The binder covers one face of a small β-sheet, together with the loops at its edges, on the inhibitor I9 domain of subtilisin-like protease 2 from Trichophyton verrucosum. Isoleucine, phenylalanine, leucine and methionine side chains form a hydrophobic patch there, bordered by histidines and charged residues. The binder, a 72-residue minibinder, meets this surface with two helices. All structures and changes in binding described here are computed predictions, not measurements.

Target sequence: QYIVTLKEGLTSAQIRDHKKWVSSVHRANLDSFAAGASGVETEGIMKHFHIHDLNMYSGGFDEKTVEDLSRNPYVKSVHPDQHVYLA

Starting binder sequence: QAEEVELRQSYPADGSGMTEMLMFRISIEDYVKRKLPSVKRVVIRVTPSNKSIEEIKRQFEREIIRVIAANQ

The two are predicted to dock like this:
């Protein structure tokens, strides 16, 4: 599972278009894995989050979709959803 | 000019909301470092809370504002 942080200053339309884009890319990558006999399907976007000037979301994505996210110009960062931030 | 700042953050005492707590942590490190460029390290002190995730988020938003104002 991953957390995606979008760059600040995006419009609502840009955020919506990005989330549609990543969902489309993820679905295409899942279809490719099914043709290759992959047995694991990730859920895609699961939670949305907005605080101050940042928009973020979490979701289950395959490794190929994570690579595509890392190259997207609206994406600031991609973090694994790991619970090691305690202090 | 402080190089390290400390923030307080509540978390749900029942262990729920761990993804949200990580999102809070990522957002604060990004926002504080942009608003206080001299800061090299953000320390988050956590405490348990029985409040909802939405109330914890509001408390967190106020804490960020307090810390930025105190360190400008």
């Amino acid at each position: 599972q991953y957390i995606v942080t979008l760059k600040e200053g995006l419009t609502s339309a840009q955020i919506r278009d990005h989330k549609k884009w990543v969902s489309s890319v993820h679905r295409a990558n899942l279809d490719s894995f099914a043709a290759g006999a992959s047995g694991v399907e990730t859920e895609g976007i699961m939670k949305h989050f907005h605080i101050h000037d940042l928009n973020m979301y979490s979701g289950g994505f395959d490794e190929k979709t994570v690579e595509d996210l890392s190259r997207n110009p609206y994406v600031k960062s991609v973090h694994p959803d790991q619970h090691v931030y305690l202090a | 000019q402080a190089e390290e700042v400390e923030l307080r953050q509540s978390y749900p005492a029942d262990g729920s909301g761990m993804t949200e707590m990580l999102m809070f942590r990522i957002s604060i490190e990004d926002y504080v470092k942009r608003k206080l460029p001299s800061v090299k390290r953000v320390v988050i002190r956590v405490t348990p809370s029985n409040k909802s995730i939405e109330e914890i988020k509001r408390q967190f938003e106020r804490e960020i504002i307090r810390v930025i104002a105190a360190n400008q």

Each variant is made from, and compared with, the parent, meaning the best design so far.

## Variant 1: positions 22, 27 and 46

As a result of mutating leucine 22 to asparagine, serine 27 to glycine and valine 46 to phenylalanine, predicted affinity decreases. In the first helix, Asn22 adds hydrogen bonds to the target's Asp81 and Gln82 backbone, while Phe46, on the second strand, reaches target Leu86. The binder's Asp30, however, loses its packing against target Leu54. Glycine may also weaken the helix, but the effects cannot be separated. The starting design remains the parent.

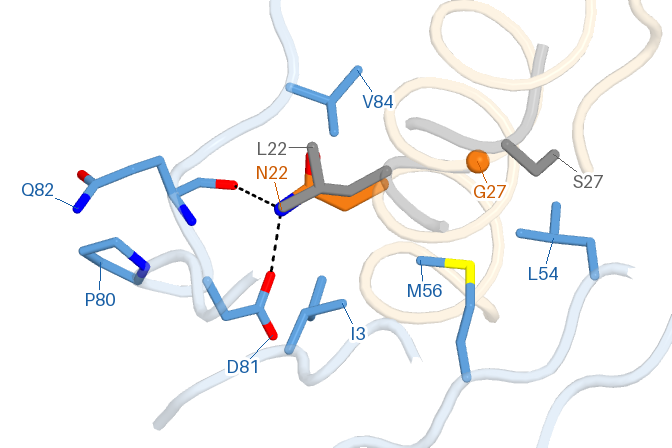
Leucine 22 to asparagine and serine 27 to glycine, with old side chains in gray, new ones in orange, and target residues including Ile3, Met56 and Asp81 in blue. Dashes in these pictures mark polar contacts in a single prediction; a bond that most other predictions lack is treated as absent in the text.

## Variant 2: position 23

Per the model, binding after mutating methionine 23 to alanine moves downward. From the first helix, Met23 lies against the target's Ile3, Phe49 and Met56. Alanine no longer reaches Ile3, and the salt bridge from binder Glu20 to target Lys47 also disappears. A methyl group probably fills this hydrophobic patch too poorly, and methionine stays.

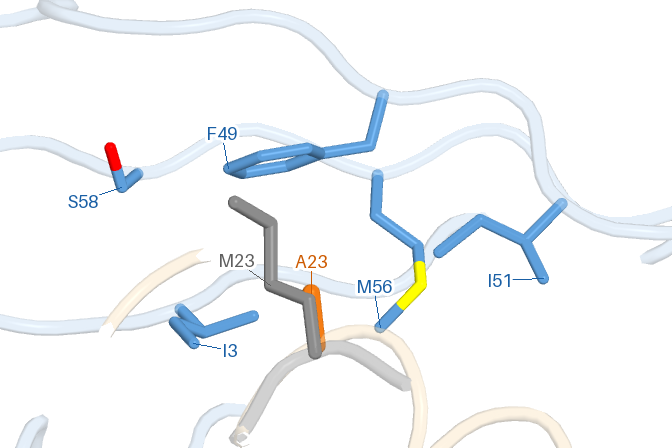
Methionine 23 to alanine, beside target Ile3, Phe49 and Met56.

## Variant 3: position 57

The change is lysine 57 to valine, and the predicted verdict is strongly destabilizing for binding. Lys57, in the second helix, rests against the target's Phe49 and Ile51 and hydrogen-bonds to its His50 backbone. The variant cannot be placed reliably on the target and is dropped. Valine plausibly lacks both the reach and the hydrogen-bond donor this site uses.

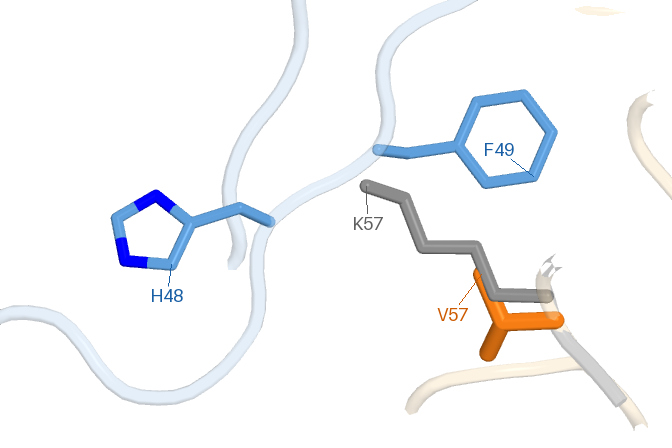
Lysine 57 to valine, with the old binder laid onto the new pose near target His48 and Phe49.

## Variant 4: positions 25 and 44

For arginine 25 to valine with isoleucine 44 to valine, predicted binding is much lower. Arg25 in the first helix only grazes target Tyr85 and Leu86, and Ile44 in the second strand has no lasting target contact. No dependable binding pose emerges, a loss the old contacts do not explain. Neither mutation is kept.

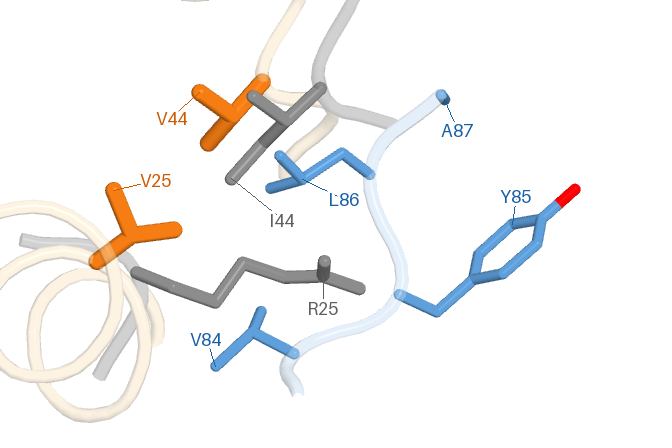
Arginine 25 to valine and isoleucine 44 to valine, with target Val84 through Ala87.

## Variant 5: positions 25 and 30

Mutating arginine 25 to tyrosine and aspartate 30 to glutamate produces far looser modelled binding than the parent's. Asp30, in the first helix, touches target Leu54 and forms a salt bridge with target Lys76. Glutamate keeps the charge but carries it farther out, which might spoil that fit. With the new pose uncertain, the tyrosine could equally be responsible. The parent stands.

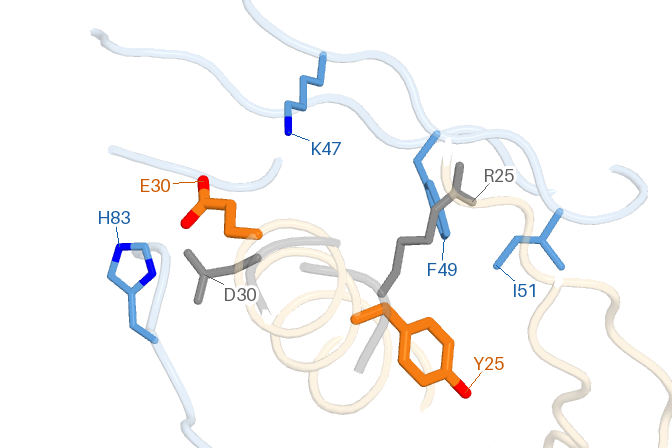
Aspartate 30 to glutamate and arginine 25 to tyrosine, with the old binder laid onto the new pose near target Lys47, Phe49, Ile51 and His83.

## Variant 6: position 46

With valine 46 mutated to tyrosine, predicted affinity increases. Neither side chain makes steady contact with the target, so direct packing does not explain the gain. Elsewhere, binder Tyr31 acquires hydrogen bonds to the target's Asp53 side chain and its Ile51 and Asp53 backbone, suggesting a subtle change in how the binder sits. This variant becomes the parent.

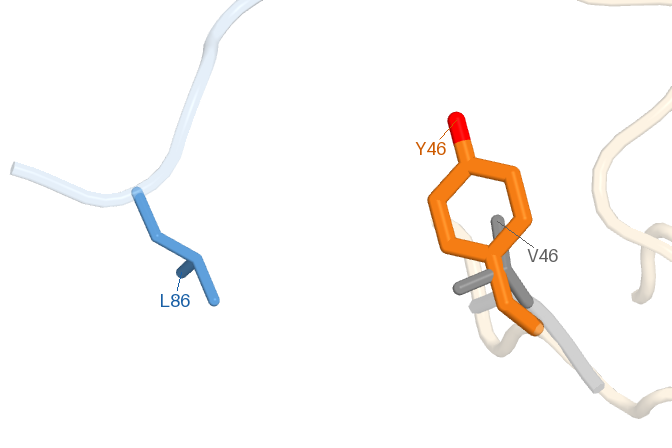
Valine 46 to tyrosine, with target Leu86.

## Variant 7: positions 24, 26 and 31

After phenylalanine 24 to isoleucine, isoleucine 26 to glutamate and tyrosine 31 to histidine, modelled binding moves sharply downward. In the parent's first helix, Phe24 meets target Phe49, Ile26 covers target Ile3, Met56 and His79, and Tyr31 hydrogen-bonds around target Asp53. The variant has no trustworthy pose and is discarded. Placing a charge against the hydrophobic patch is one likely cost, though it is not tested alone.

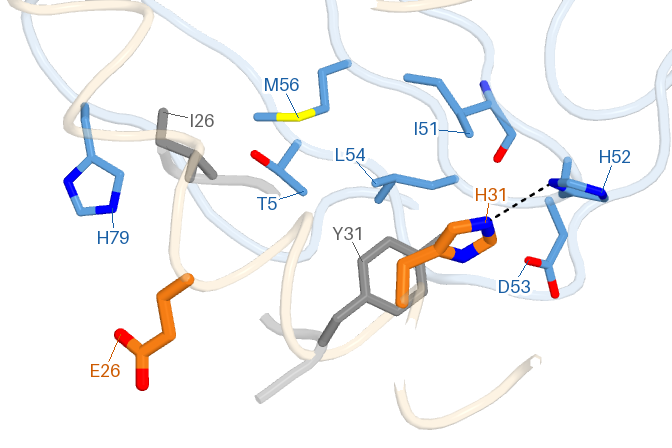
Tyrosine 31 to histidine and isoleucine 26 to glutamate, with target His52, Asp53, Met56 and His79.

## Variant 8: positions 18 and 65

Methionine 18 to proline with isoleucine 65 to aspartate is predicted to be slightly stabilizing for binding. Pro18 keeps the contact with target His83 and sits at the start of the first helix, where proline is usually tolerated. In the second helix, Asp65 replaces packing against target His52 with a hydrogen bond, although binder Tyr31 loses its recently gained hydrogen bonds. Either mutation could supply the small benefit, and both are carried forward.

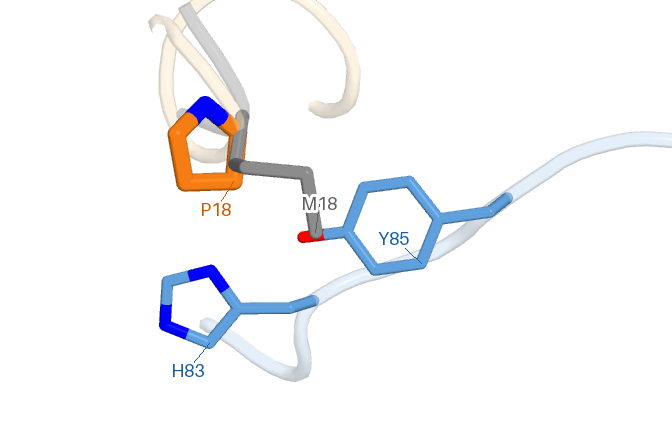
Methionine 18 to proline, beside target His83 and Tyr85.

## Variant 9: position 22

For leucine 22 to asparagine alone, computed binding is slightly lower. Leucine lies against the target's Ile3, His79 and Asp81, whereas asparagine hydrogen-bonds to its Asp81 and Gln82 backbone. Polar groups must shed water to pair up, so the new bonds may not quite repay the lost packing. The parent is unchanged.

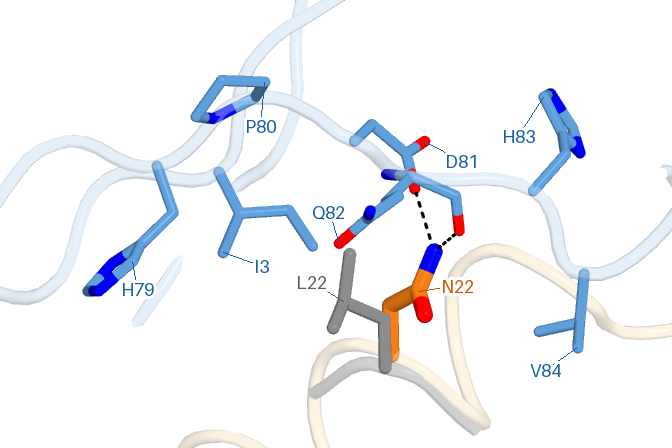
Leucine 22 to asparagine, among target Ile3, His79, Asp81 and Gln82.

## Variant 10: positions 22, 24 and 28

Combining leucine 22 to asparagine, phenylalanine 24 to leucine and isoleucine 28 to alanine produces tighter predicted binding. Asn22 hydrogen-bonds to target Asp81 and touches target His83. Leu24 preserves the contact with target Phe49, which binder Glu20 now joins, while position 28 has no steady target contact before or after.

Because Asn22 alone is slightly unfavorable in the same parent, the gain presumably depends on Leu24, Ala28 or both. All three first-helix mutations pass into the new parent.

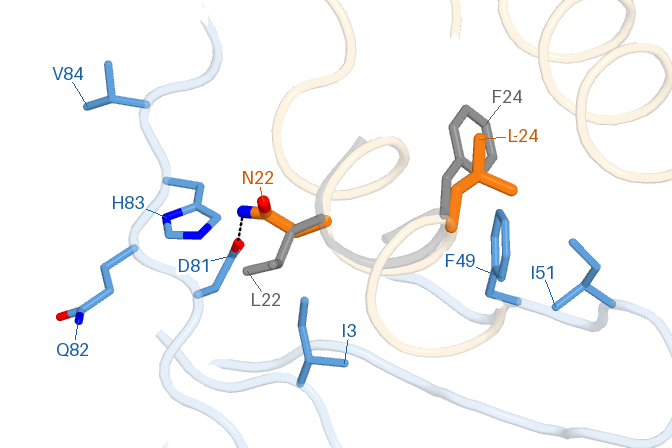
Leucine 22 to asparagine and phenylalanine 24 to leucine, with target Phe49, Asp81 and His83.

## Variant 11: position 17

On mutating glycine 17 to tyrosine, predicted affinity holds. This loop position goes from no stable contact to lying against target His83, Val84 and Leu86. Meanwhile, binder Arg34 loses its salt bridge to target Glu8, and binder Thr19 its packing against target Asp81. Gains and losses may cancel, and glycine is retained.

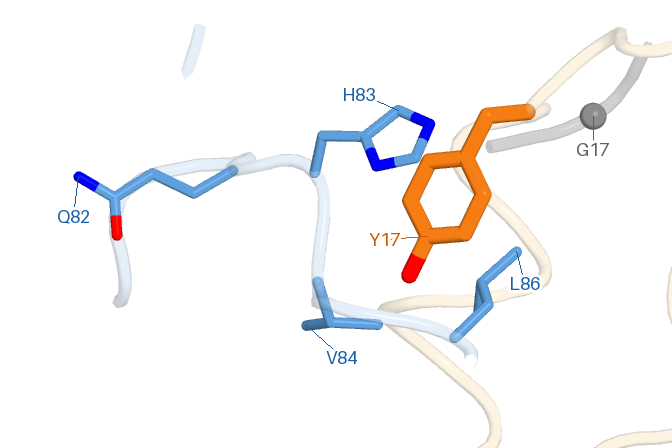
Glycine 17 to tyrosine, with the old binder laid onto the new pose near target His83, Val84 and Leu86.

## Variant 12: positions 17 and 27

Per the model, binding after glycine 17 to tryptophan and serine 27 to tryptophan falls steeply. Trp17 reaches the same target residues as the tolerated tyrosine, so suspicion rests more on position 27 in the first helix. There, serine only brushes the target, while tryptophan presses against its Ile51, His52 and Leu54. The binder's Asp30 and Tyr31 each lose packing nearby, consistent with crowding. The variant is set aside.

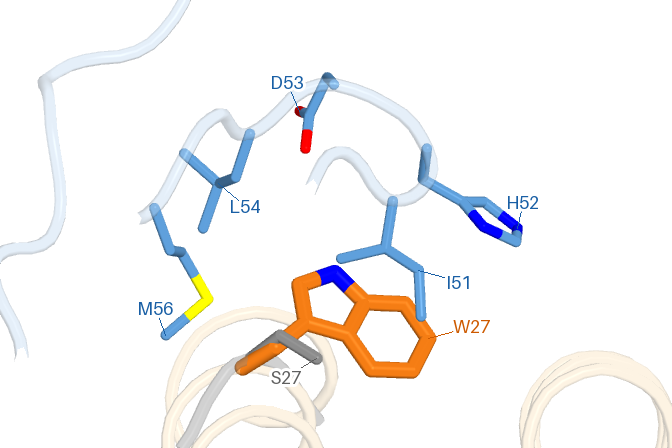
Serine 27 to tryptophan, with target Ile51, His52 and Leu54.

## Variant 13: position 30

Here the change is aspartate 30 to threonine, and the computed verdict is destabilizing for binding. Threonine still touches target Leu54 and Lys76 but cannot form the salt bridge with that lysine. The missing charge is the simplest explanation, and the parent keeps its aspartate.

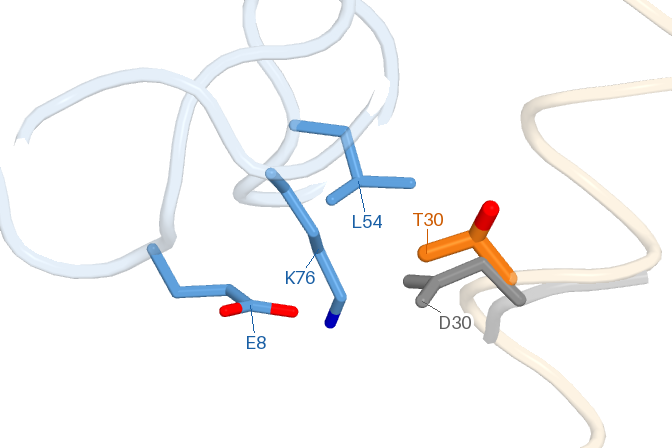
Aspartate 30 to threonine, with target Glu8, Leu54 and Lys76.

## Variant 14: positions 22, 23 and 25

For asparagine 22 to lysine, methionine 23 to tyrosine and arginine 25 to tyrosine, expected binding is far lower. In the parent, Asn22 bonds to target Asp81, and Met23 nestles among target Ile3, Phe49, Met56, Tyr57 and Ser58. A rigid ring may not fit where flexible methionine does, but without a reliable pose the cause stays open. None of the mutations is adopted.

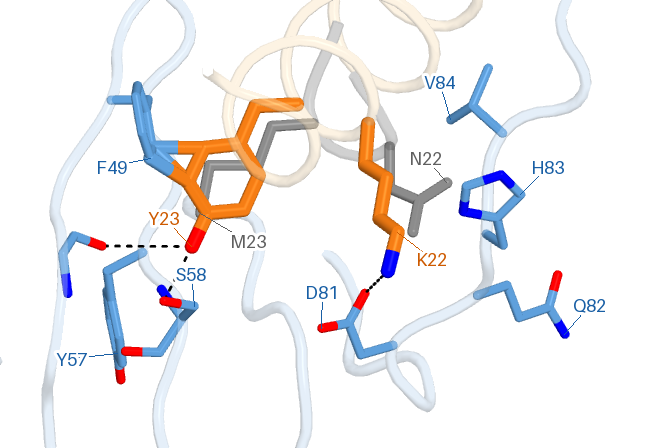
Methionine 23 to tyrosine and asparagine 22 to lysine, with target Phe49, Ser58 and Asp81.

## Variant 15: positions 11, 30 and 31

Compared with the parent, tyrosine 11 to isoleucine, aspartate 30 to methionine and tyrosine 31 to serine together produce much looser predicted binding. Position 11, on the first strand, lets go of target Tyr85. Met30 adds contact with target Thr5 but forfeits the salt bridge to target Lys76, and Ser31 no longer covers target His52 and Asp53. These losses may add up, and the parent stays.

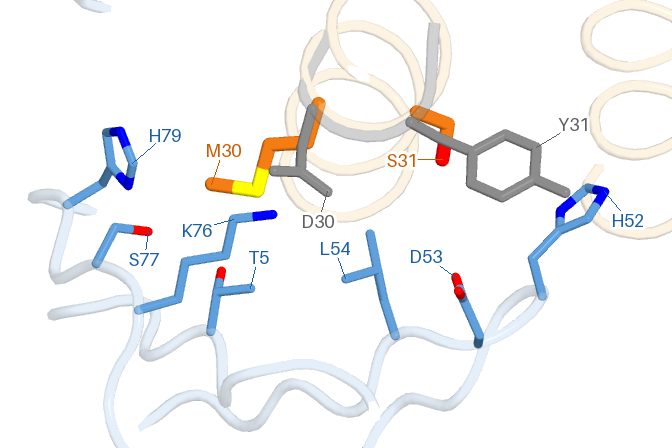
Aspartate 30 to methionine and tyrosine 31 to serine, with target Thr5, His52, Asp53 and Lys76.

## Variant 16: position 11

When the mutation is tyrosine 11 to arginine, modelled affinity holds. Arginine gives up the packing against target Tyr85 and only skims target Leu86, while binder Thr19 and Glu61 gain hydrogen bonds to the target. The ring seems dispensable, which points toward positions 30 and 31 for the preceding loss. Arginine is not carried forward.

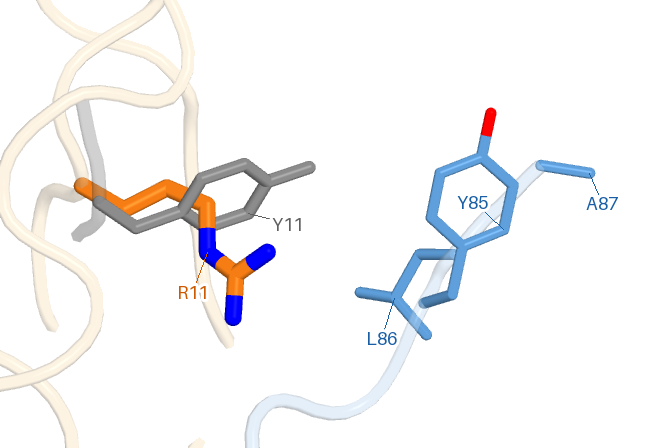
Tyrosine 11 to arginine, with target Tyr85, Leu86 and Ala87.

## Variant 17: position 25

After arginine 25 to phenylalanine, predicted binding moves neither up nor down. A glancing contact with target His83 gives way to packing against target Val84, while binder Met23 loses touch with target Tyr57 and Ser58. Arginine stays, though it appears inessential, so the earlier losses involving position 25 may owe more to the accompanying mutations.

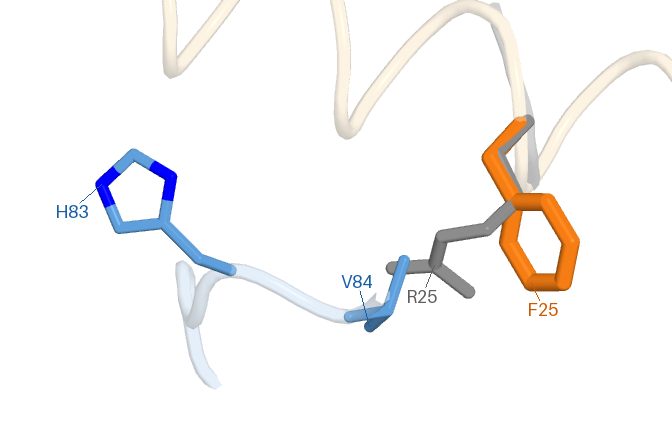
Arginine 25 to phenylalanine, beside target His83 and Val84.

## Variant 18: position 46

For tyrosine 46 to alanine, computed binding is steady. Tyr46 by now rests against target Tyr85, and alanine contacts target Leu86 instead. Although tyrosine improves on valine in the starting design, its ring is apparently unnecessary in this parent, which remains in place.

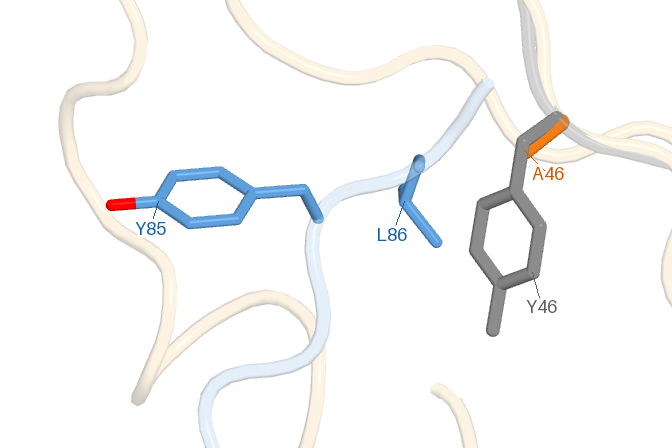
Tyrosine 46 to alanine, with target Tyr85 and Leu86.

## What the target wants

The best design overall is variant 10, predicted to bind far better than the start. It carries Pro18, Asn22, Leu24, Ala28, Tyr46 and Asp65.

Final binder sequence: QAEEVELRQSYPADGSGPTEMNMLRISAEDYVKRKLPSVKRVVIRYTPSNKSIEEIKRQFEREIDRVIAANQ

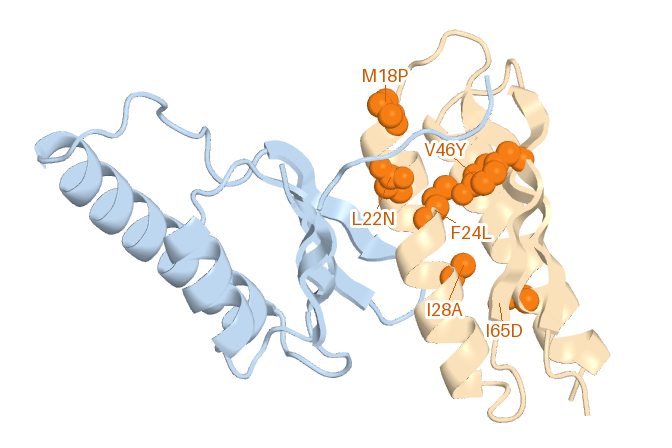
The whole final complex, with the target pale blue, the binder pale orange and side chains that differ from the start as orange spheres.

The predictions favor a first helix that lays nonpolar side chains on the target's Ile3, Phe49 and Met56. A long, flexible residue at binder position 23 has the most direct support, with Leu24 and Ile26 alongside. Around this center they favor matched polar groups: Asp30 facing target Lys76, and Lys57 reaching across target Phe49 and Ile51 to its His50 backbone. Less directly tested are the binder's Tyr31 and Asp65 at target His52, Glu20 at target Lys47, and Thr19 at target Asp81.

Binder positions 11, 17, 25 and 46, near the target's C-terminal end, each accept a very different side chain, but added contact there brings no clear predicted gain. The predictions argue against shortening Met23 or Lys57 and against removing the charge of Asp30. More tentatively, since the evidence comes from combined mutations, they also disfavor a charge at position 26, bulk at position 27 and replacing Tyr31.